The binder covered a β-strand of the target, the loop leading into it and one face of a neighbouring helix. The target was a STAS domain-containing protein from Kineosporia, possibly one domain of it, and the binder was a nanobody. Every structure here was modelled, and every effect on binding came from a calculation on the interface, not from an experiment.

Target sequence: MSRDHQTSEPENDAPGDVVVLAQDDHTLVILHGEIDVRVSDELEYAGRFSIDAGRRTVMDVRHVTMMDSVGVSFVVRLAAGLRSTGAELLLQGPSRRVAELITLVGAGDLARWLPEEAQVADVSAGQS

Starting nanobody, numbered sequentially rather than by an antibody scheme: EVQLVESGGGLVQAGGSLRLSCVASGIILEDRFMAWYRQPPGNERDWVATIVRRLTIYADSVKGRFTVSRDNAKNTLYLQMNSLEPEDTATYYCWDEATQIWGQGTLVTVSS

Here is the predicted structure of the unmutated complex.
Amino acid sequence: MSRDHQTSEPENDAPGDVVVLAQDDHTLVILHGEIDVRVSDELEYAGRFSIDAGRRTVMDVRHVTMMDSVGVSFVVRLAAGLRSTGAELLLQGPSRRVAELITLVGAGDLARWLPEEAQVADVSAGQS
Amino acid sequence: EVQLVESGGGLVQAGGSLRLSCVASGIILEDRFMAWYRQPPGNERDWVATIVRRLTIYADSVKGRFTVSRDNAKNTLYLQMNSLEPEDTATYYCWDEATQIWGQGTLVTVSS
């Protein structure tokens, strides 16, 4: 009853979130939830910010629950854009979903996975 | 016609927290490109954070200590500030990209 007047969609169909943190020596891009067309503009803004910053970018995918071709395309394009500036894309917080998708499209050489001991702390803990 | 009104500033000791609010009238905040800026005493206005739809972007000076959020039901933008440092002392402004309108500002003073 009361839920209908809020015009809410099904609870499990919420779009993801994108958080970008500028750090001293890298840009940290944190992806949460469902990464698909519903956040394509957000991904474009985050990618542009990261490439313009001109330093290595760490992408944290540990909280990704779903990623489709839009999300994978973003990872590929961000890695390519960073490389064109002499920077690199590093991935952390391994998600089985993201790792499998990157392998499926043959993009394993575009970005490097950080080993667990080298991963940067999730400084956005207040947002989880 | 369009107004942004900040509130929630005040005096706080280092290590403390404050939440700033920016209430909008004349526009609907949902999905808008908005930002928080701050102006330290005697200095220029510095960018702090941006929100657009479900993207938030933060300046390195706030180092994950600040969080921007939006409450669409209240047409209000928030800035949660944790682990405050004396260098965070400034007048804080919210800003709407589409209208180029600034709020009046709310003063935050962090004592050591």
């Amino acid at each position: 009853m009361s839920r209908d007047h809020q015009t809410s969609e099904p609870e499990n169909d919420a779009p993801g979130d994108v958080v970008v943190l500028a750090q001293d020596d890298h840009t940290l891009v944190i992806l949460h939830g469902e990464i698909d067309v519903r956040v394509s503009d957000e991904l474009e803004y985050a990618g542009r910010f990261s490439i313009d910053a001109g330093r290595r970018t760490v992408m944290d995918v540990r909280h990704v629950t779903m990623m489709d071709s839009v999300g994978v395309s973003f990872v590929v394009r961000l890695a390519a854009g960073l490389r064109s500036t002499g920077a690199e894309l590093l991935l952390q917080g391994p998600s089985r979903r993201v790792a499998e998708l990157i392998t499926l499209v043959g993009a394993g050489d575009l970005a490097r996975w950080l080993p667990e001991e080298a991963q940067v702390a999730d400084v956005s803990a207040g947002q989880s | 016609e369009v107004q942004l009104v900040e509130s929630g500033g005040g005096l706080v000791q280092a290590g403390g927290s404050l939440r700033l609010s920016c209430v909008a009238s004349g526009i609907i905040l949902e999905d808008r490109f908005m930002a928080w800026y701050r102006q330290p005493p005697g200095n220029e206005r510095d960018w702090v954070a941006t929100i657009v739809r479900r993207l938030t972007i933060y300046a390195d000076s706030v180092k994950g200590r600040f969080t921007v959020s939006r409450d669409n039901a209240k047409n209000t933008l928030y800035l949660q500030m944790n682990s405050l440092e004396p260098e965070d002392t400034a007048t804080y402004y919210c800003w709407d990209e589409a209208t180029q309108i600034w709020g009046q500002g709310t003063l935050v003073t962090v004592s050591s």

The nanobody's CDR2 paired backbone to backbone with the target strand at Val18, Val20 and Ala22. Its side chains reached the target's acidic Asp17 and, on the helix, Glu42, Tyr45, Ala46 and Phe49. Each round changed the best nanobody so far, called the parent.

Round 1 made the CDR2 change Arg53→Lys, where the arginine had formed a salt bridge with target Glu42. Computed binding went up sharply, and the variant became the parent. The lysine still touched Glu42 but bridged to target Asp41, which may have been a better partner for its compact charged tip.

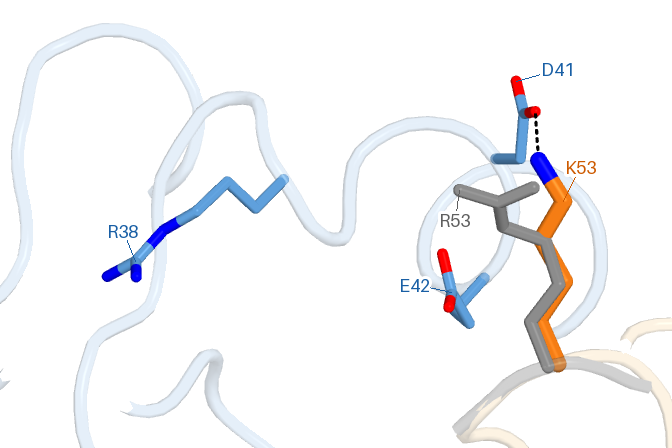
Arg53→Lys near target Asp41 and Glu42, with the old side chain gray, the new one orange and target residues blue. Throughout, dashed lines are the polar contacts of just the one model drawn; the discussion ignores those that don't recur across predictions.

Round 2 combined Arg54→Val, Ile57→Phe and Tyr58→Phe in CDR2. Arg54 had formed a salt bridge with target Asp17 and hydrogen bonds to the backbone of Pro15 and Gly16. Ile57 had touched target Val20 and Phe49, and Tyr58 target Val19, Leu21 and Ala125. Computed binding fell steeply, and no reliable complex emerged. Valine could not reproduce arginine's polar contacts, a plausible cause, though the other changes may have contributed.

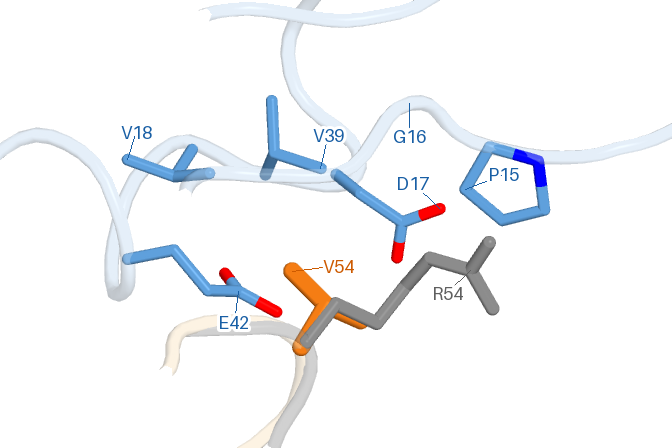
Arg54→Val on the parent's pose, near target Pro15, Gly16 and Asp17.

Round 3 tested Arg54→Ala alone, at the same contact with the target's loop and Asp17. Computed binding dropped far below the parent's. The nanobody could not be placed with confidence, suggesting that the arginine's long, charged side chain was an anchor that backbone pairing could not replace.

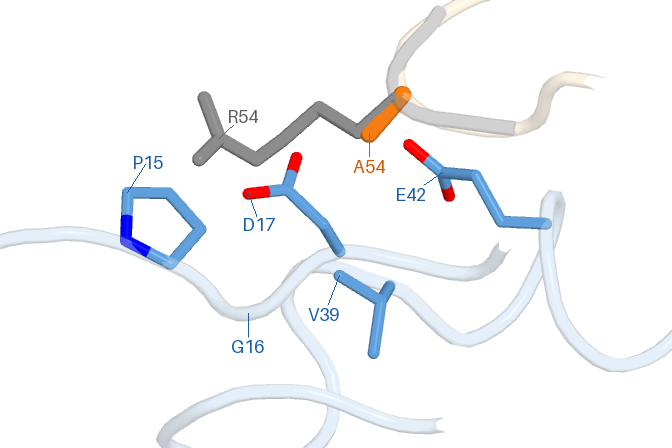
Arg54→Ala on the parent's pose, beside target Pro15, Asp17 and Glu42.

Round 4 paired Leu55→Tyr with Tyr58→Ile. Leu55, in CDR2, had sat between the target's strand and helix against Val18, Glu42, Tyr45 and Ala46, while Tyr58 had covered target Val19 and Leu21. The result was a large fall in computed binding, without a dependable pose. Tyrosine may have been too bulky for the leucine's niche, and isoleucine may have covered the strand less well than a ring.

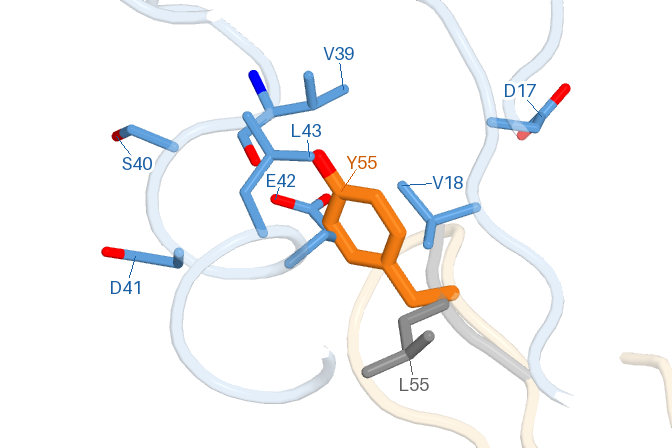
Leu55→Tyr overlaid on the parent's pose, among target Val18, Val39 and Glu42.

In round 5, Val52→Phe accompanied Leu55→Tyr. Both old CDR2 residues had touched target Tyr45, the leucine from within its niche. Computed binding went down heavily, and the model found no convincing arrangement. The tyrosine shared with round 4 was the likelier cause, although neither round isolated it.

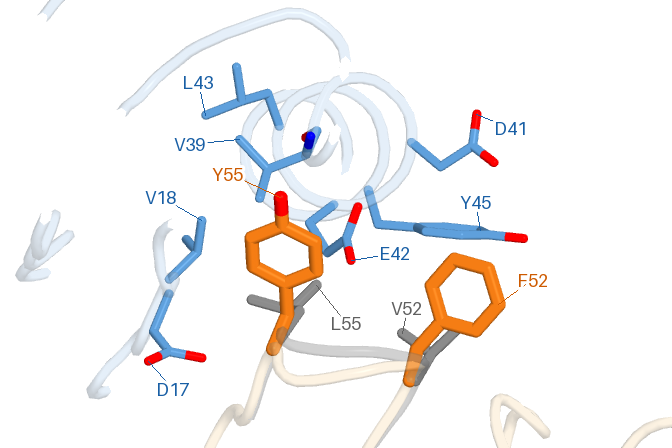
Leu55→Tyr and Val52→Phe on the parent's pose, with target Val18, Glu42 and Tyr45.

Round 6 made Phe33→Val and Met34→Gly in CDR1, along with the reversal Lys53→Arg. Phe33 had rested against target Tyr45, Met34 had no persistent target contact, and Lys53 had bridged to target Asp41. Computed binding rose, and all three changes were carried forward. Val33 kept the Tyr45 contact, Arg53 bridged to Glu42 again, and binder Ile57 now reached Tyr45 too. Since lysine alone had been favored in round 1, the gain probably came from the CDR1 pair, perhaps by letting the binder settle around Tyr45.

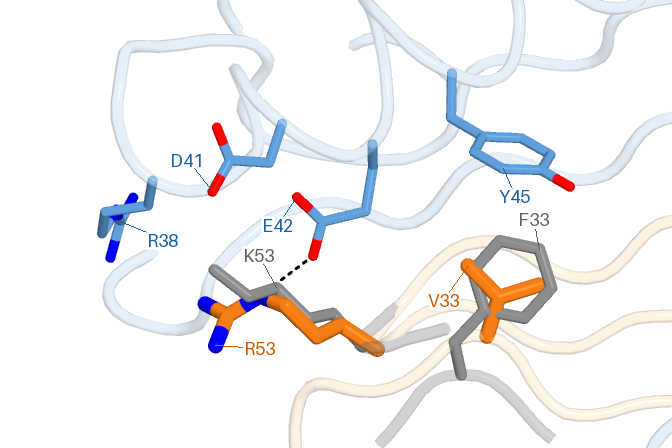
Lys53→Arg and Phe33→Val beside target Asp41, Glu42 and Tyr45.

Round 7 introduced Val52→Lys and Tyr58→Asp. The valine had touched target Tyr45, and the tyrosine had lain over target Val19 and Leu21. Computed binding sank a long way, leaving the pose uncertain. Both changes put charge at largely nonpolar contacts, where shedding water was probably costly.

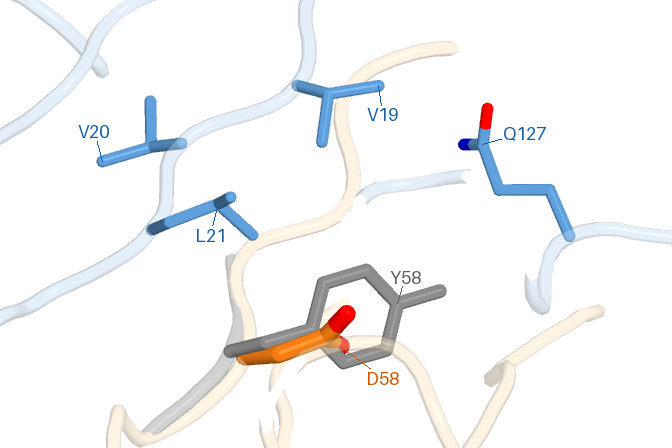
Tyr58→Asp on the parent's pose, next to target Val19, Val20 and Leu21.

Round 8 tried Arg54→Phe and Leu55→Tyr, replacing the partner of target Asp17 and the leucine between strand and helix. A steep drop in computed binding followed, with no trustworthy complex. Losing the arginine could have been enough, judging from round 3, so this said little more about the tyrosine.

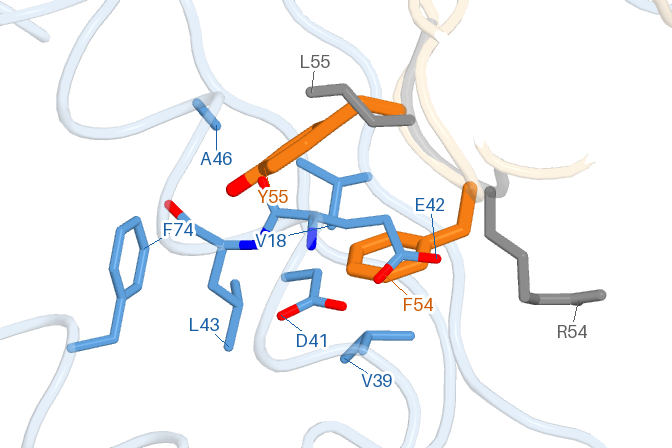
Leu55→Tyr and Arg54→Phe on the parent's pose, near target Val18, Glu42 and Ala46.

Round 9 joined Ile28→Thr in CDR1 to Val52→Gly. Ile28 had made no lasting target contact, whereas Val52 had leaned on target Tyr45. Computed binding went far down. The nanobody adopted a different pose, with Gly52 only grazing target Asp17 and Thr28 still unengaged. Glycine may have both removed a helix contact and loosened CDR2.

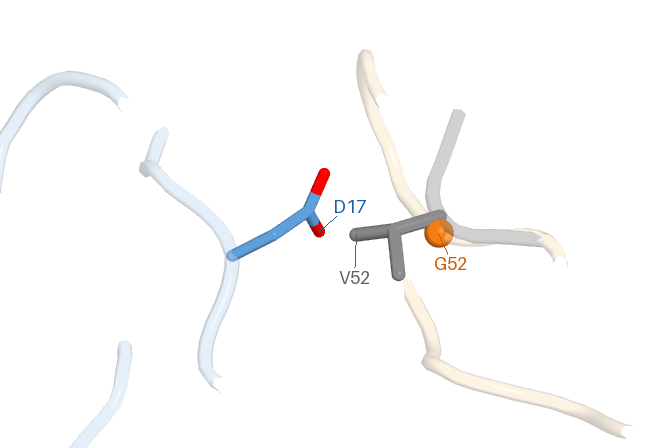
Val52→Gly near target Asp17, with the parent laid onto the variant's pose.

Round 10 comprised Val33→Ser, Arg53→Lys and Thr56→Leu. Val33 had touched target Tyr45, Arg53 had bridged to Glu42, and Thr56 in CDR2 had paired its backbone with target Val18 and Val20. Computed binding declined sharply. Binder Ser33 and Glu97 gained hydrogen bonds to Tyr45, and Lys53 bridged to Asp41, but binder residues 54 and 56 both lost their backbone bonds to Val18. The frayed strand pairing probably outweighed the new polar contacts.

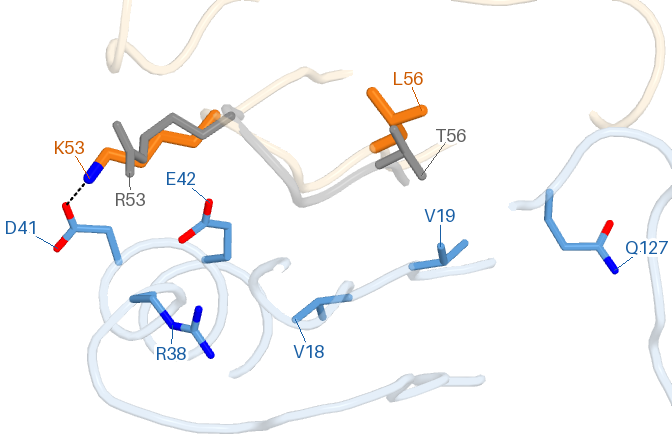
Thr56→Leu and Arg53→Lys with target Val18, Val19, Asp41 and Glu42.

Round 11 made Glu30→Lys in CDR1 and Val52→Phe. Glu30 had no stable contact with the target, and Val52 had touched only Tyr45. Computed binding went up, making this the new parent. Phe52 spread across target Asp41, Glu42 and Tyr45, and Glu97 in CDR3 gained a hydrogen bond to Tyr45, while binder Arg53 traded its Glu42 bridge for one with Asp41. Broader coverage of the helix was the likely benefit, though Lys30, without a lasting contact of its own, may have helped by making the binder more positive toward an acidic surface.

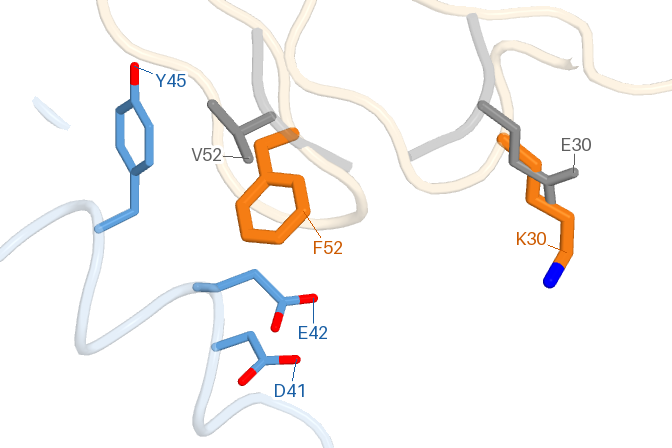
Val52→Phe and Glu30→Lys, shown with target Asp41, Glu42 and Tyr45.

Round 12 brought Arg54→His, Leu55→Arg and Tyr58→His. The old residues had engaged the target's loop and Asp17, the niche beside Val18, and Val19 and Leu21, respectively. Computed binding fell by a wide margin, and no pose was credible. Histidine probably lacked the reach and steady charge needed at 54, while arginine at 55 would have brought charge into a mostly nonpolar space.

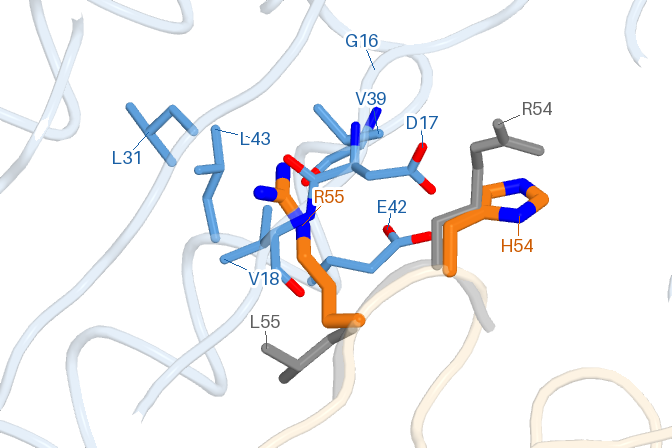
Leu55→Arg and Arg54→His on the parent's pose, near target Asp17, Val18 and Glu42.

Round 13 coupled Val33→Phe with Leu55→Val. Val33 had touched target Tyr45, and Leu55 target Val18, Glu42, Tyr45 and Ala46. Computed binding dropped substantially. Phe33 still met Tyr45, but Val55 reached only Val18 and Glu42. Binder Phe52 lost Glu42 and Tyr45, and Glu97 lost its hydrogen bond. The shorter residue at 55, the larger one at 33, or both seemed to have loosened the hold on the helix.

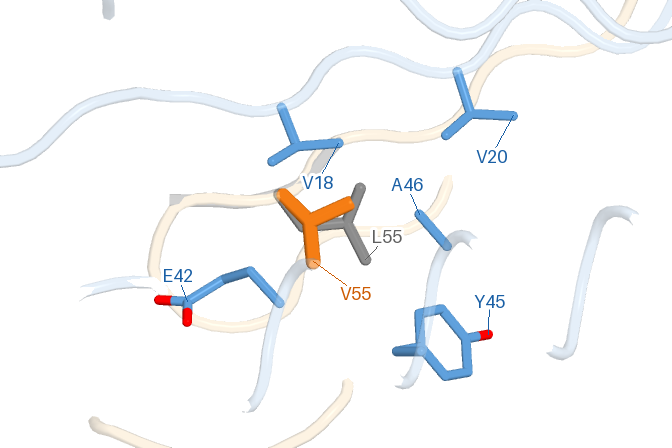
Leu55→Val among target Val18, Glu42, Tyr45 and Ala46.

Round 14 made the single change Thr56→Met, where the backbone had paired with target Val18 and Val20. Computed binding stayed about level, and the parent was kept. Methionine preserved both bonds, unlike leucine in round 10, suggesting that this side chain mattered little provided the pairing survived.

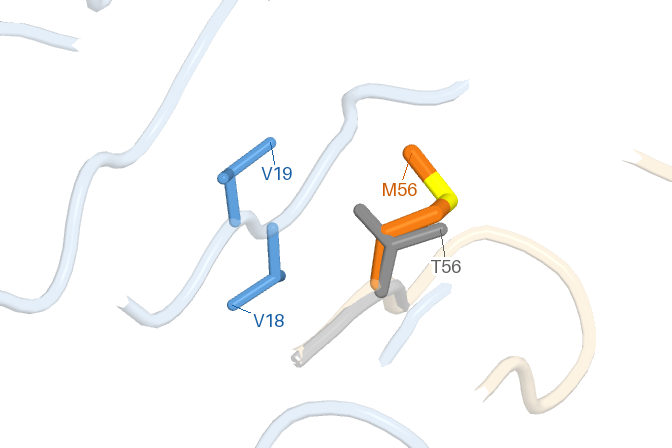
Thr56→Met alongside target Val18 and Val19.

Round 15 applied Phe52→Leu, Arg53→Phe and Arg54→Glu. Phe52 had covered target Asp41, Glu42 and Tyr45, and the arginines had bridged to Asp41 and Asp17. Computed binding plunged, with no well-defined complex. Removing two positive charges and adding a negative one probably set CDR2 against the acidic patch.

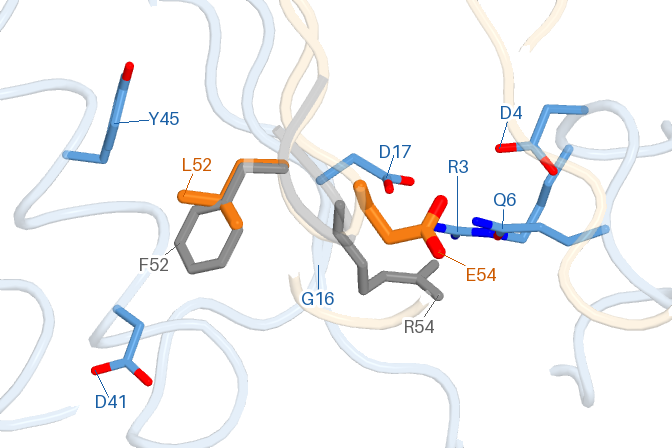
Arg54→Glu and Phe52→Leu on the parent's pose, with target Asp17, Asp41 and Tyr45.

Round 16 tested Phe52→Arg and Leu55→Arg, at two residues that had both lain against target Glu42 and Tyr45. Computed binding went down steeply, and the binder's position became uncertain. Despite the nearby acids, positive charge apparently could not substitute for nonpolar fit at one or both sites.

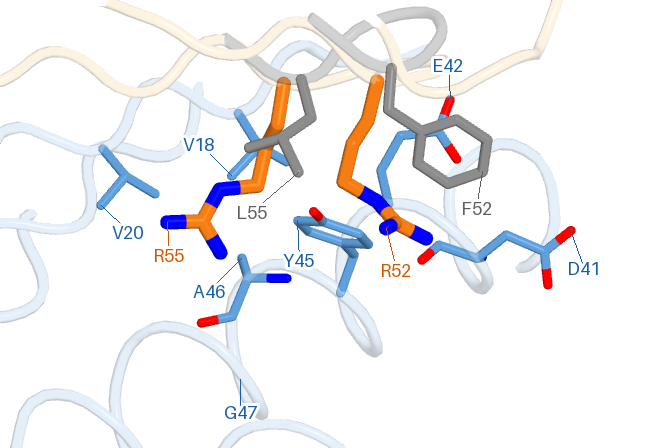
Leu55→Arg and Phe52→Arg on the parent's pose, near target Val18, Glu42 and Tyr45.

Round 17 combined Arg54→Asp, Leu55→Asn and Thr56→Arg, along the stretch that had held target Asp17, filled the niche and paired with the strand. The fall in computed binding was large. In a different pose, Asn55 touched target Ala80, while Asp54 and Arg56 found no consistent partner. Charge reversal beside Asp17 and a polar residue in the niche plausibly made the original site unfavorable.

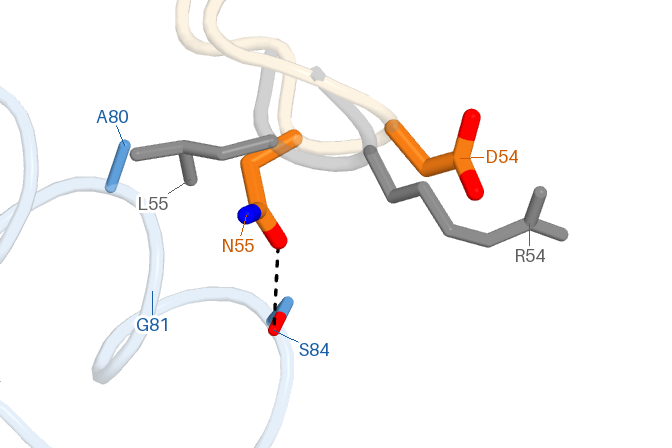
Arg54→Asp and Leu55→Asn with target Ala80, Gly81 and Ser84, the parent laid onto the variant's pose.

Round 18 made Val33→Ile and Leu55→Ser. Both old residues had touched target Tyr45, and the leucine also Val18, Glu42 and Ala46. Computed binding went down greatly, and no pose could be trusted. Small, polar serine probably left the niche unfilled, although the milder change at 33 was not tested separately.

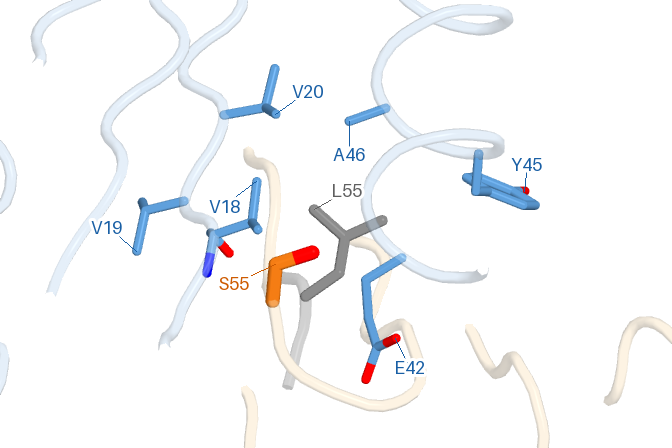
Leu55→Ser on the parent's pose, among target Val18, Glu42, Tyr45 and Ala46.

The best design was the one from round 11, with computed binding far above the start and a confidently predicted interface. It carried Glu30→Lys, Phe33→Val, Met34→Gly and Val52→Phe, with position 53 back at arginine.

Final sequence: EVQLVESGGGLVQAGGSLRLSCVASGIILKDRVGAWYRQPPGNERDWVATIFRRLTIYADSVKGRFTVSRDNAKNTLYLQMNSLEPEDTATYYCWDEATQIWGQGTLVTVSS

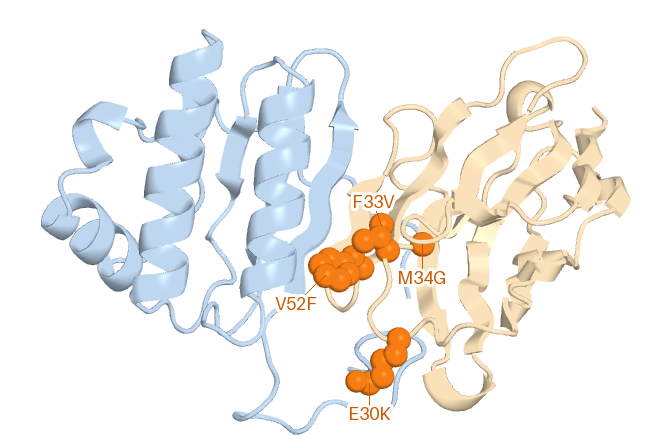
The whole final complex, with the target pale blue, the binder pale orange and side chains that differ from the start as orange spheres.

The predictions favored a binder whose CDR2 backbone, at positions 54, 56 and 58, paired with target Val18, Val20 and Ala22. The clearest side-chain requirement was arginine at 54, facing the target's loop and Asp17. Leucine appeared to suit 55, since every variant with a larger, smaller, polar or charged residue there lost computed binding, though each carried other changes. Ile57 and Tyr58 supplied nonpolar cover on the strand and looked worth keeping, on similarly indirect evidence. Position 56 accepted threonine or methionine.

On the helix, the predictions favored surrounding target Tyr45 with an aromatic residue at binder position 52 and a small nonpolar one at 33, each gained alongside other changes. Position 53 suited a positive residue facing target Asp41 and Glu42. Lysine was much better in the starting design but was never tried alone in the final one. The changes to avoid, as modelled, were those that removed Arg54, replaced Leu55, put charge at 52 or 58 or glycine at 52, or broke the backbone pairing with target Val18.